# Fitting a nanobody to a VWA-like domain

The surface this nanobody covered was largely hydrophobic, made of a leucine-rich stretch of helix and the strands beside it, with charged and polar groups around the rim. It belongs to a VWA-like domain-containing protein from a Gammaproteobacteria bacterium. All structures and outcomes described here were computed, and none was confirmed by experiment.

Target sequence: MIVAVDTSGSISETEIEQFISEIDAIKSLLRARITLLACDAGLAPDCPWVFESWDEFRLPGNIIGGGGTRFTPVFDWADMQDSAPDLLVYFTDADGPFPQQMPQYPVLWLVKGKTAVPWGQRVQLN

Starting nanobody: QVQLVETGGGSVQAGDSLTLSCAASERIENIFIMGWYRQVPGKEREPVAALIVESGYTNYADSVEGRFTISRDNAKNTMYLRMSSLKPEDTAVYYCAAYVEVSPGRFETYWGQGTQVTVSS

A model of the two together, with the target as the first chain:
């Protein structure tokens, strides 16, 4: 499973902490292998971070963000991998340009705020 | 207070099938994750099968892949675990759980009381 976190300047430190808490719960309850990406206008230089199903989830050291918002770099990265993910989960406020084409794997958007997503499934975060 | 109740446990022979059910004491809104977990005495509780409700994404423990199927009936607000080709190693107490947004930004995990499954060779 790929998990992407929006680290753009519109996402507060408190909201990042909420995203991390949800990723920890997802990993624990599903016992899933997590490939973590962080993205503002581009992918964070140190991603991906891989957590095996048995690993404890920990936030990587300093995730560098605060730039603009683009979602396409995450999907471009996923498209370059040898195999498609079985699920991509994206934590965001959905305030940025989306790829025009829906990928062939499932995408779940966990959205803080009221902004709609153009495709994939949407879960409201408060 | 919401409570989860497991049913369908019991004693069976190796190779048999068994279906577990998990029902809530009242309808639960905003369920994010539902799952089945098992515990053998002296060991930690381990995930067996779980799903993300909105996406239908499922994950299975390697030891049960291809033998067990998790499903949900939204109309009845009930989750199931169909277990086929049961092995003695599947003997455990089985728990259901739901990860729920109980208020804005606040999540809680509800657990059932457990049901015993015993598989004899």
């Amino acid at each position: 499973m790929i998990v992407a976190v929006d680290t753009s300047g519109s996402i507060s430190e408190t909201e990042i902490e909420q995203f991390i808490s949800e990723i920890d719960a997802i990993k624990s309850l599903l016992r899933a292998r997590i490939t973590l990406l962080a993205c503002d206008a581009g992918l964070a230089p140190d991603c991906p971070w891989v957590f095996e199903s048995w690993d404890e989830f920990r936030l990587p050291g300093n995730i560098i963000g605060g730039g603009g918002t683009r979602f396409t770099p995450v999907f471009d990265w996923a498209d370059m991998q040898d195999s498609a993910p079985d699920l991509l989960v994206y934590f965001t406020d959905a305030d940025g340009p989306f790829p025009q084409q829906m990928p062939q794997y499932p995408v779940l958007w966990l959205v803080k705020g009221k902004t709609a997503v153009p495709w994939g499934q949407r879960v409201q975060l408060n | 207070q919401v409570q989860l109740v497991e049913t369908g446990g019991g004693s069976v022979q190796a190779g048999d099938s068994l279906t577990l059910s998990c029902a809530a004491s009242e309808r639960i809104e905003n369920i994010f994750i539902m799952g089945w977990y098992r515990q053998v005495p002296g060991k930690e509780r381990e995930p067996v099968a779980a799903l993300i409700v909105e996406s239908g994404y499922t994950n299975y423990a390697d030891s049960v892949e291809g033998r067990f199927t998790i499903s949900r009936d939204n109309a009845k607000n009930t989750m199931y675990l169909r277990m086929s080709s049961l092995k003695p190693e599947d003997t455990a107490v089985y728990y259901c759980a739901a990860y729920v947004e109980v208020s804005p930004g606040r999540f809680e995990t509800y657990w059932g009381q457990g049901t015993q499954v015993t598989v004899s060779s």

Residues are numbered sequentially along each chain, without an antibody numbering scheme. Each trial mutated the parent, meaning the best nanobody up to that point.

In the starting model, the binder's CDR1 placed Phe32 and Ile33 against the target's Ile26, while its CDR2 covered the area around target Leu30. From the framework, Tyr37 hydrogen-bonded to the backbone of target Leu29, and CDR3 stretched from the target's Glu22 to its terminal Asn126.

## 1. Positions 57 and 99

Mutating tyrosine 57 to aspartate and tyrosine 99 to isoleucine sharply decreased predicted affinity. Tyr57 had rested against the target's Met1, Leu30, Asp86 and Leu87, hydrogen-bonding to Asp86. Tyr99 had bonded to target Glu22 and covered Ala25 and Leu29.

The variant could not be placed reliably, so its contacts were unknown. Aspartate may have been repelled by Asp86, and isoleucine has no hydroxyl to offer Glu22.

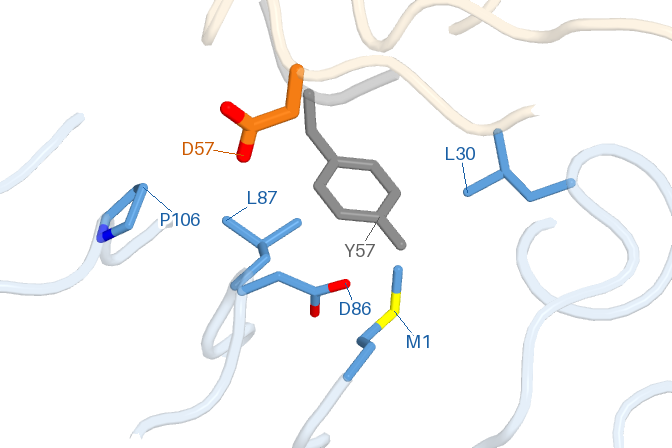
Tyrosine 57 (gray) to aspartate (orange), with the variant laid onto the parent's pose beside target Met1, Leu30, Asp86 and Leu87 (blue). Throughout, dashed lines are the polar contacts of just the one model drawn; the text counts only contacts that most of the models share.

## 2. Positions 55 and 105

Serine 55 to proline with glycine 105 to serine left predicted affinity essentially unchanged. Both original residues had only grazed the target. Pro55 now met target Leu87, Leu108 and Gln121, and Ser105 hydrogen-bonded to Lys112 and the Asn126 backbone. However, the binder's Ile52 and Glu54 lost target Leu108, which may have offset those gains. The parent was kept.

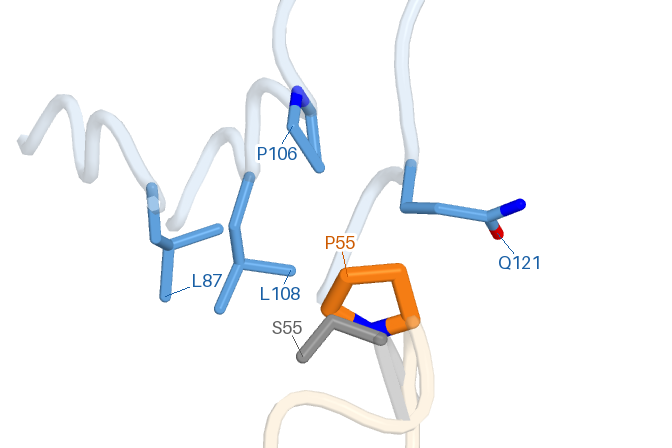
Serine 55 to proline, near target Leu87, Leu108 and Gln121.

## 3. Positions 54 and 107

The pairing of glutamate 54 to aspartate and phenylalanine 107 to alanine made no real difference to predicted affinity. Position 54 traded the target's Leu108 and Val123 for Gln121, and position 107 traded Glu22 and Leu125 for Val123. The binder shifted, perhaps compensating for the shorter side chains. Neither mutation was carried forward.

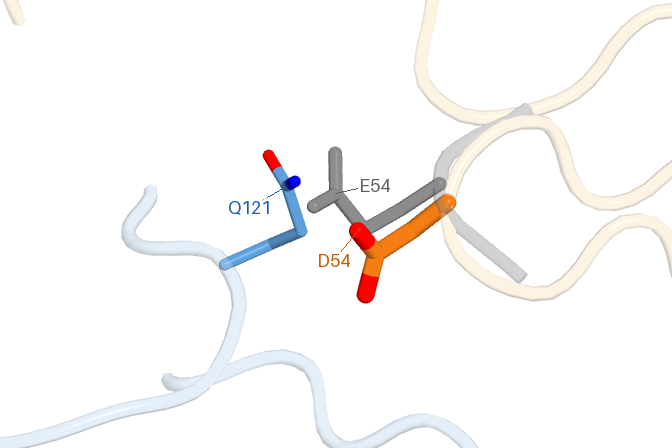
Glutamate 54 to aspartate near target Gln121, with the parent laid onto the new pose.

## 4. Positions 52 and 54

With isoleucine 52 to arginine and glutamate 54 to glycine, predicted affinity decreased steeply. Ile52 had sat between target Leu30 and Leu108, and Glu54 against Leu108 and Val123. No dependable pose emerged. Burying arginine's charge between leucines would plausibly be costly, although the glycine could also have loosened the loop.

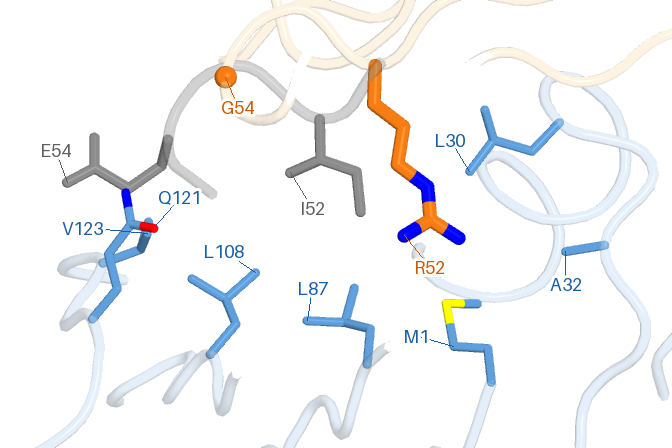
Isoleucine 52 to arginine and glutamate 54 to glycine, near target Leu30, Leu108 and Val123.

## 5. Position 50

Alanine 50 to phenylalanine decreased predicted affinity. The ring touched target Leu30, as the alanine had, but the binder moved. Its Ile52 lost Leu30, and its Phe32 lost the target's Ile26 and Leu110. The likely explanation was too little room for a ring, with new contacts to target Pro106 failing to make up the loss.

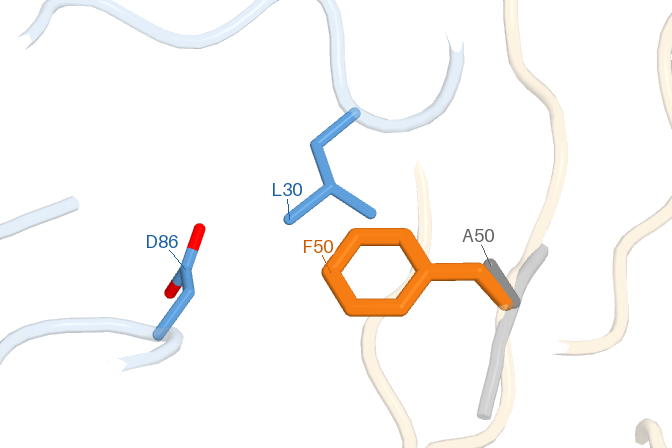
Alanine 50 to phenylalanine near target Leu30 and Asp86, with the parent laid onto the new pose.

## 6. Positions 99 and 107

Combining tyrosine 99 to isoleucine with phenylalanine 107 to alanine brought a large decrease in predicted affinity. Both rings had contacted target Glu22, with Tyr99 also covering Ala25 and Leu29, and the variant's placement was too uncertain to interpret. Because Ala107 had been tolerated in trial 3, suspicion fell on the loss of Tyr99, though removing both rings together may have mattered.

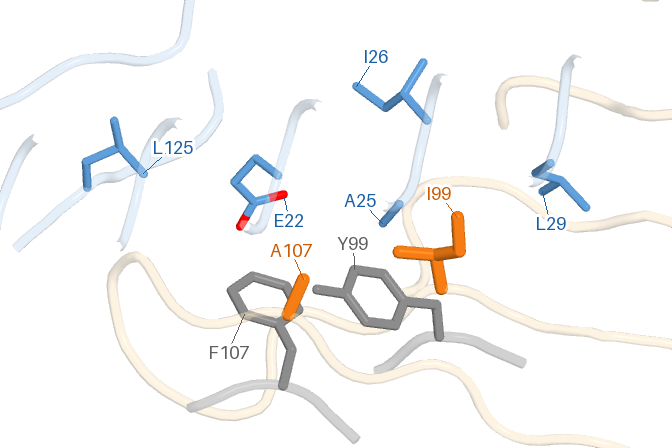
Tyrosine 99 to isoleucine and phenylalanine 107 to alanine, near target Glu22, Ala25, Leu29 and Leu125.

## 7. Position 59

Predicted affinity decreased on mutating asparagine 59 to isoleucine. The asparagine had hydrogen-bonded to the backbone of target Leu30, whereas isoleucine simply leaned against Leu30 and Asp86. The pose also shifted, pulling the binder's Phe32 off target Ile26 and Leu110. That rearrangement may have mattered more than the missing bond.

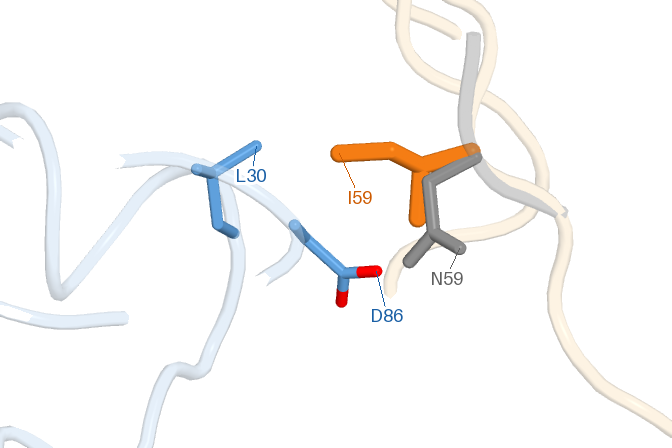
Asparagine 59 to isoleucine near target Leu30 and Asp86, with the parent laid onto the new pose.

## 8. Positions 54 and 56

Glutamate 54 to leucine and glycine 56 to aspartate together increased predicted affinity, making this variant the new parent. Leu54 touched target Gln121 in place of Leu108 and Val123, while position 56 had no lasting contact before or after.

The contacts did not explain the gain. Removing a charge from beside hydrophobic strands might have helped, as might a change in the loop's preferred shape.

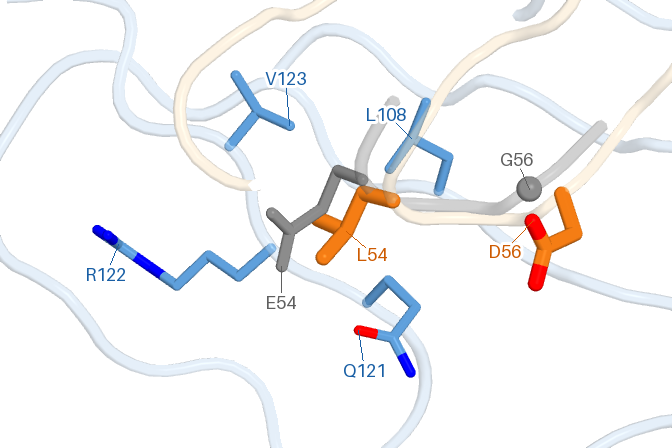
Glutamate 54 to leucine and glycine 56 to aspartate, with target Leu108, Gln121 and Val123.

## 9. Positions 101 and 107

Next came glutamate 101 to proline and phenylalanine 107 to isoleucine, which decreased predicted affinity. Glu101 had only brushed target Gln124 and Leu125 in this parent, while Pro101 reached Leu110. Ile107 kept target Glu22 but exchanged Leu125 for Ile23. The binder shifted, and its Phe32 again left Ile26 and Leu110, suggesting that the altered CDR3 had disturbed the fit of CDR1.

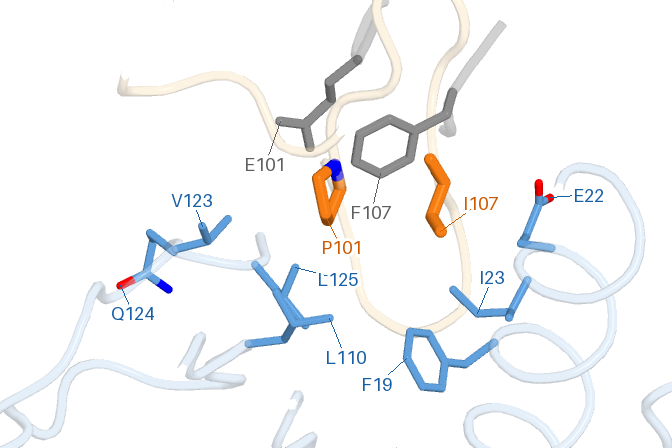
Glutamate 101 to proline and phenylalanine 107 to isoleucine, near target Glu22, Ile23, Leu110 and Leu125.

## 10. Position 55

The single mutation serine 55 to alanine increased predicted affinity and was carried forward. Serine had made only glancing contact with target Leu87, but alanine settled against it. A methyl group probably suited the leucine better than a hydroxyl did, even though the binder's Ile52 lost Leu108 and its Leu54 drew back from Gln121. Proline had also reached Leu87 in trial 2 without a net gain, but with different neighbours and a second mutation.

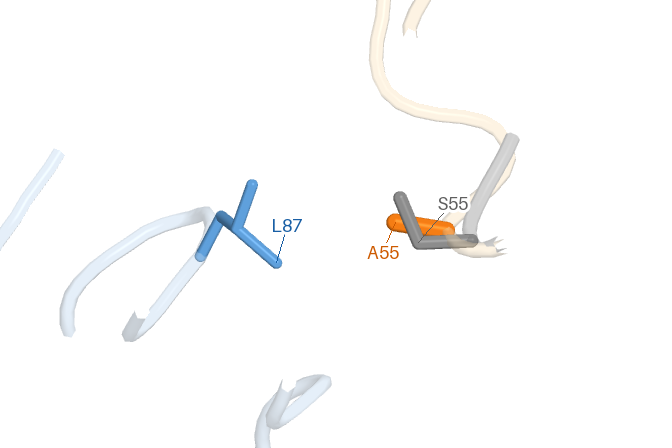
Serine 55 to alanine, beside target Leu87.

## 11. Positions 28 and 105

Predicted affinity decreased with isoleucine 28 to alanine and glycine 105 to aspartate. The binder's position 28 had no consistent target contact in either form. Where Gly105 had skimmed the surface, Asp105 formed a salt bridge with target Lys112 and touched Asn126.

These contacts did not account for the loss. An exposed salt bridge often adds little, and either mutation could have changed the shape of its loop.

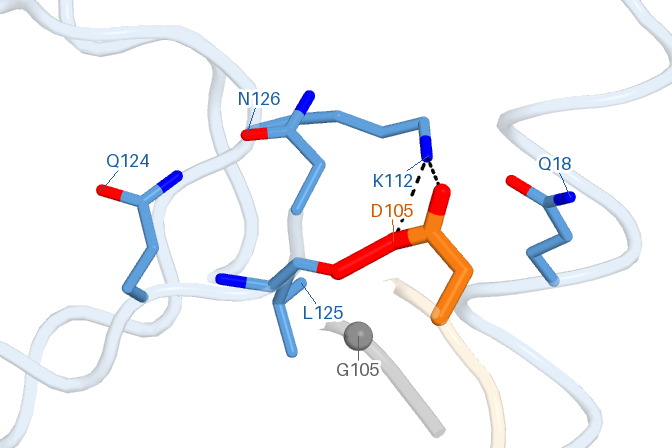
Glycine 105 to aspartate, near target Lys112 and Asn126.

## 12. Positions 99 and 105

A large decrease in predicted affinity followed tyrosine 99 to glutamate and glycine 105 to lysine. Glu99 still touched target Leu29, but it lost Ala25 and put a negative charge beside Glu22, where the tyrosine had made a hydrogen bond. Lys105 reached target Gln18, and the binder's Glu101 gained bonds to Asn126.

Repulsion probably contributed. Since uncharged isoleucine had also featured in large decreases, the tyrosine itself appeared to matter.

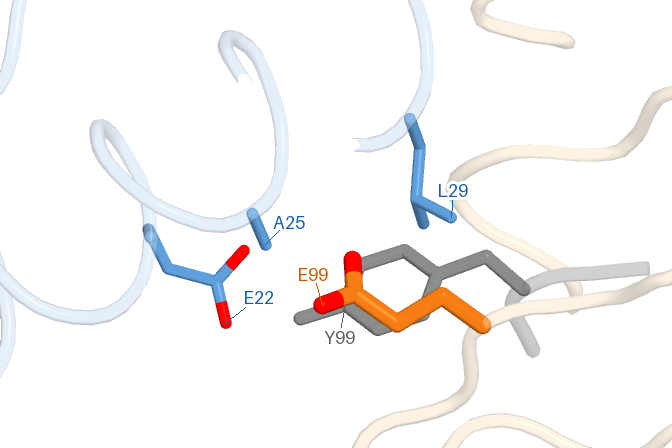
Tyrosine 99 to glutamate, near target Glu22, Ala25 and Leu29.

## 13. Positions 57 and 105

Mutating tyrosine 57 to tryptophan and glycine 105 to serine decreased predicted affinity. Tryptophan kept the contacts with target Met1, Leu30, Asp86 and Leu87, and made a hydrogen bond to Asp86 that this parent lacked. Ser105 again bonded to Lys112 and Asn126. Yet the binder's Ala55 lost Leu87, so the larger ring may have crowded out a useful contact.

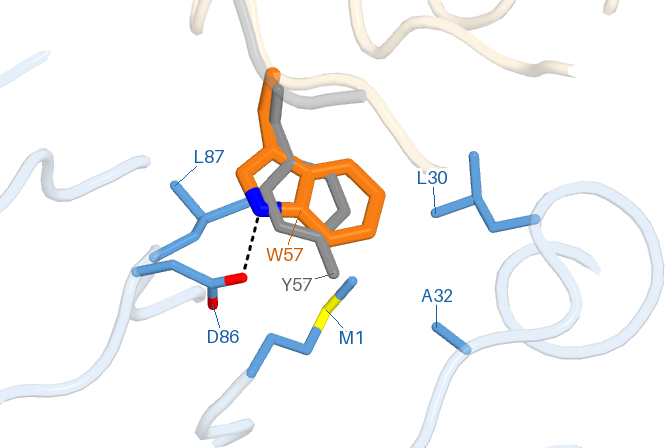
Tyrosine 57 to tryptophan, near target Met1, Leu30, Asp86 and Leu87.

## 14. Positions 50 and 54

Alanine 50 to isoleucine plus leucine 54 to histidine decreased predicted affinity considerably. Ile50 stayed against target Leu30, and His54 met Val123, which the leucine had only grazed. Meanwhile, the binder's Ile33 lost target Ile26, and its Tyr57 lost Met1 and Leu30. As in trial 5, bulk at position 50 may have pushed neighbours away, although the histidine could have shared responsibility.

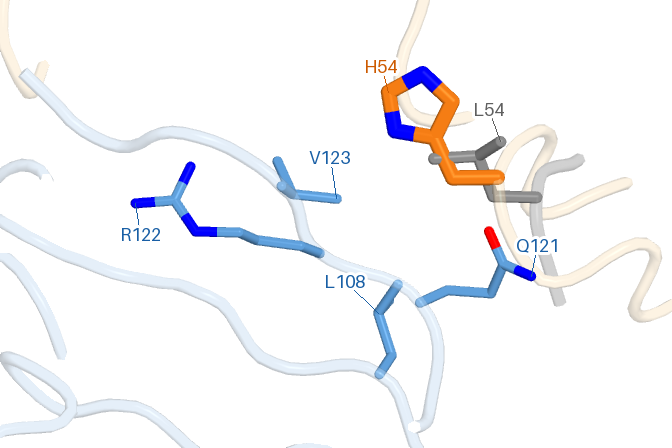
Leucine 54 to histidine, near target Gln121, Arg122 and Val123.

## 15. Positions 103 and 106

Serine 103 to threonine and arginine 106 to proline increased predicted affinity, and both entered the parent. Neither binder position held a persistent target contact before or after. Nearby, however, Glu101 gained a hydrogen bond to target Asn126, and Phe107 reached Val123. Proline and branched threonine both restrict the backbone, so the pair may have steadied CDR3 in a favorable shape.

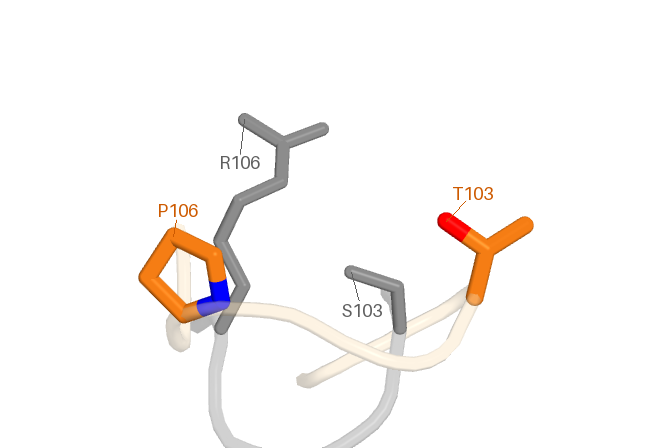
Serine 103 to threonine and arginine 106 to proline, with no target residue close enough to draw.

## 16. Positions 32 and 50

When phenylalanine 32 to leucine was paired with alanine 50 to serine, predicted affinity decreased. Phe32 had spanned target Ile26, Leu108, Leu110 and Val123, but leucine retained only Ile26. Ser50 held Leu30 more loosely than alanine had. Both mutations thinned the hydrophobic contact, a likely cause of the decrease despite the binder's Leu54 reaching Leu108 and Gln121.

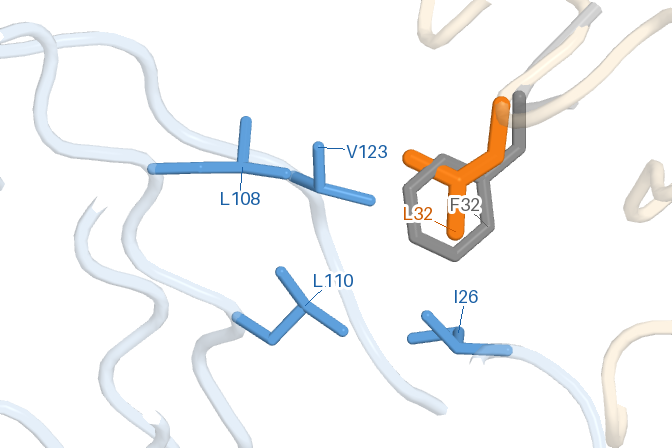
Phenylalanine 32 to leucine, near target Ile26, Leu108, Leu110 and Val123.

## 17. Position 59

On this parent, asparagine 59 to isoleucine left predicted affinity about level and was not kept. Hydrogen bonds to the backbone of target Leu30 and Arg31 gave way to nonpolar contact with Leu30 and Ala32. The binder's Ala55 lost Leu87 and its Tyr57 lost Leu30, but the pose held and Phe32 kept its contacts. That may explain why the mutation cost less than in trial 7.

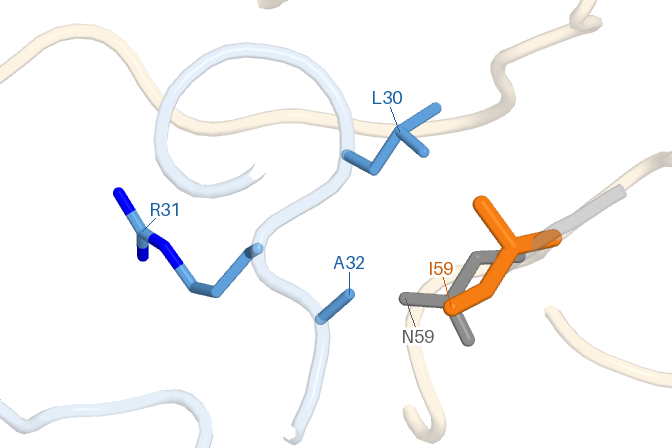
Asparagine 59 to isoleucine, near target Leu30, Arg31 and Ala32.

## What this target wants from a binder

The best design came from trial 15 and carried Leu54, Ala55, Asp56, Thr103 and Pro106. Its predicted affinity was far higher than that of the starting nanobody, and its interface was modelled with confidence.

Final nanobody: QVQLVETGGGSVQAGDSLTLSCAASERIENIFIMGWYRQVPGKEREPVAALIVLADYTNYADSVEGRFTISRDNAKNTMYLRMSSLKPEDTAVYYCAAYVEVTPGPFETYWGQGTQVTVSS

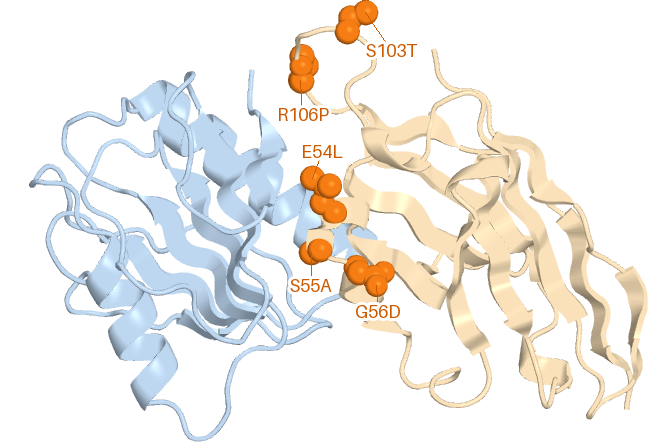
The final complex, with the target in pale blue, the binder in pale orange and the mutated side chains as orange spheres.

The predictions favored a hydrophobic centre with Phe32 spanning the target's helix and strands, and Ile33 and Ile52 against its helical leucines. They favored tyrosines at 57 and 99, each offering a ring to nonpolar residues and a hydroxyl near a target carboxylate. Small alanines suited position 50, against target Leu30, and position 55, against Leu87. Framework Tyr37 and Pro47 also contacted the target but were never varied.

Around the rim, Asn59 bonded to the target backbone, though its value depended on the parent, while Glu101 met Asn126 and Phe107 met Val123 and Leu125. The models also rewarded two pairs of loop mutations that made little direct contact, Leu54 with Asp56 and Thr103 with Pro106.

The predictions argued against bulk at 50 and, less directly because the mutations came in pairs, against charge at 52, acids at 57 or 99 and a smaller side chain at 32. New polar contacts from position 105 never came with a net gain. Overall, the models favored keeping the hydrophobic centre seated and refining the loops around it.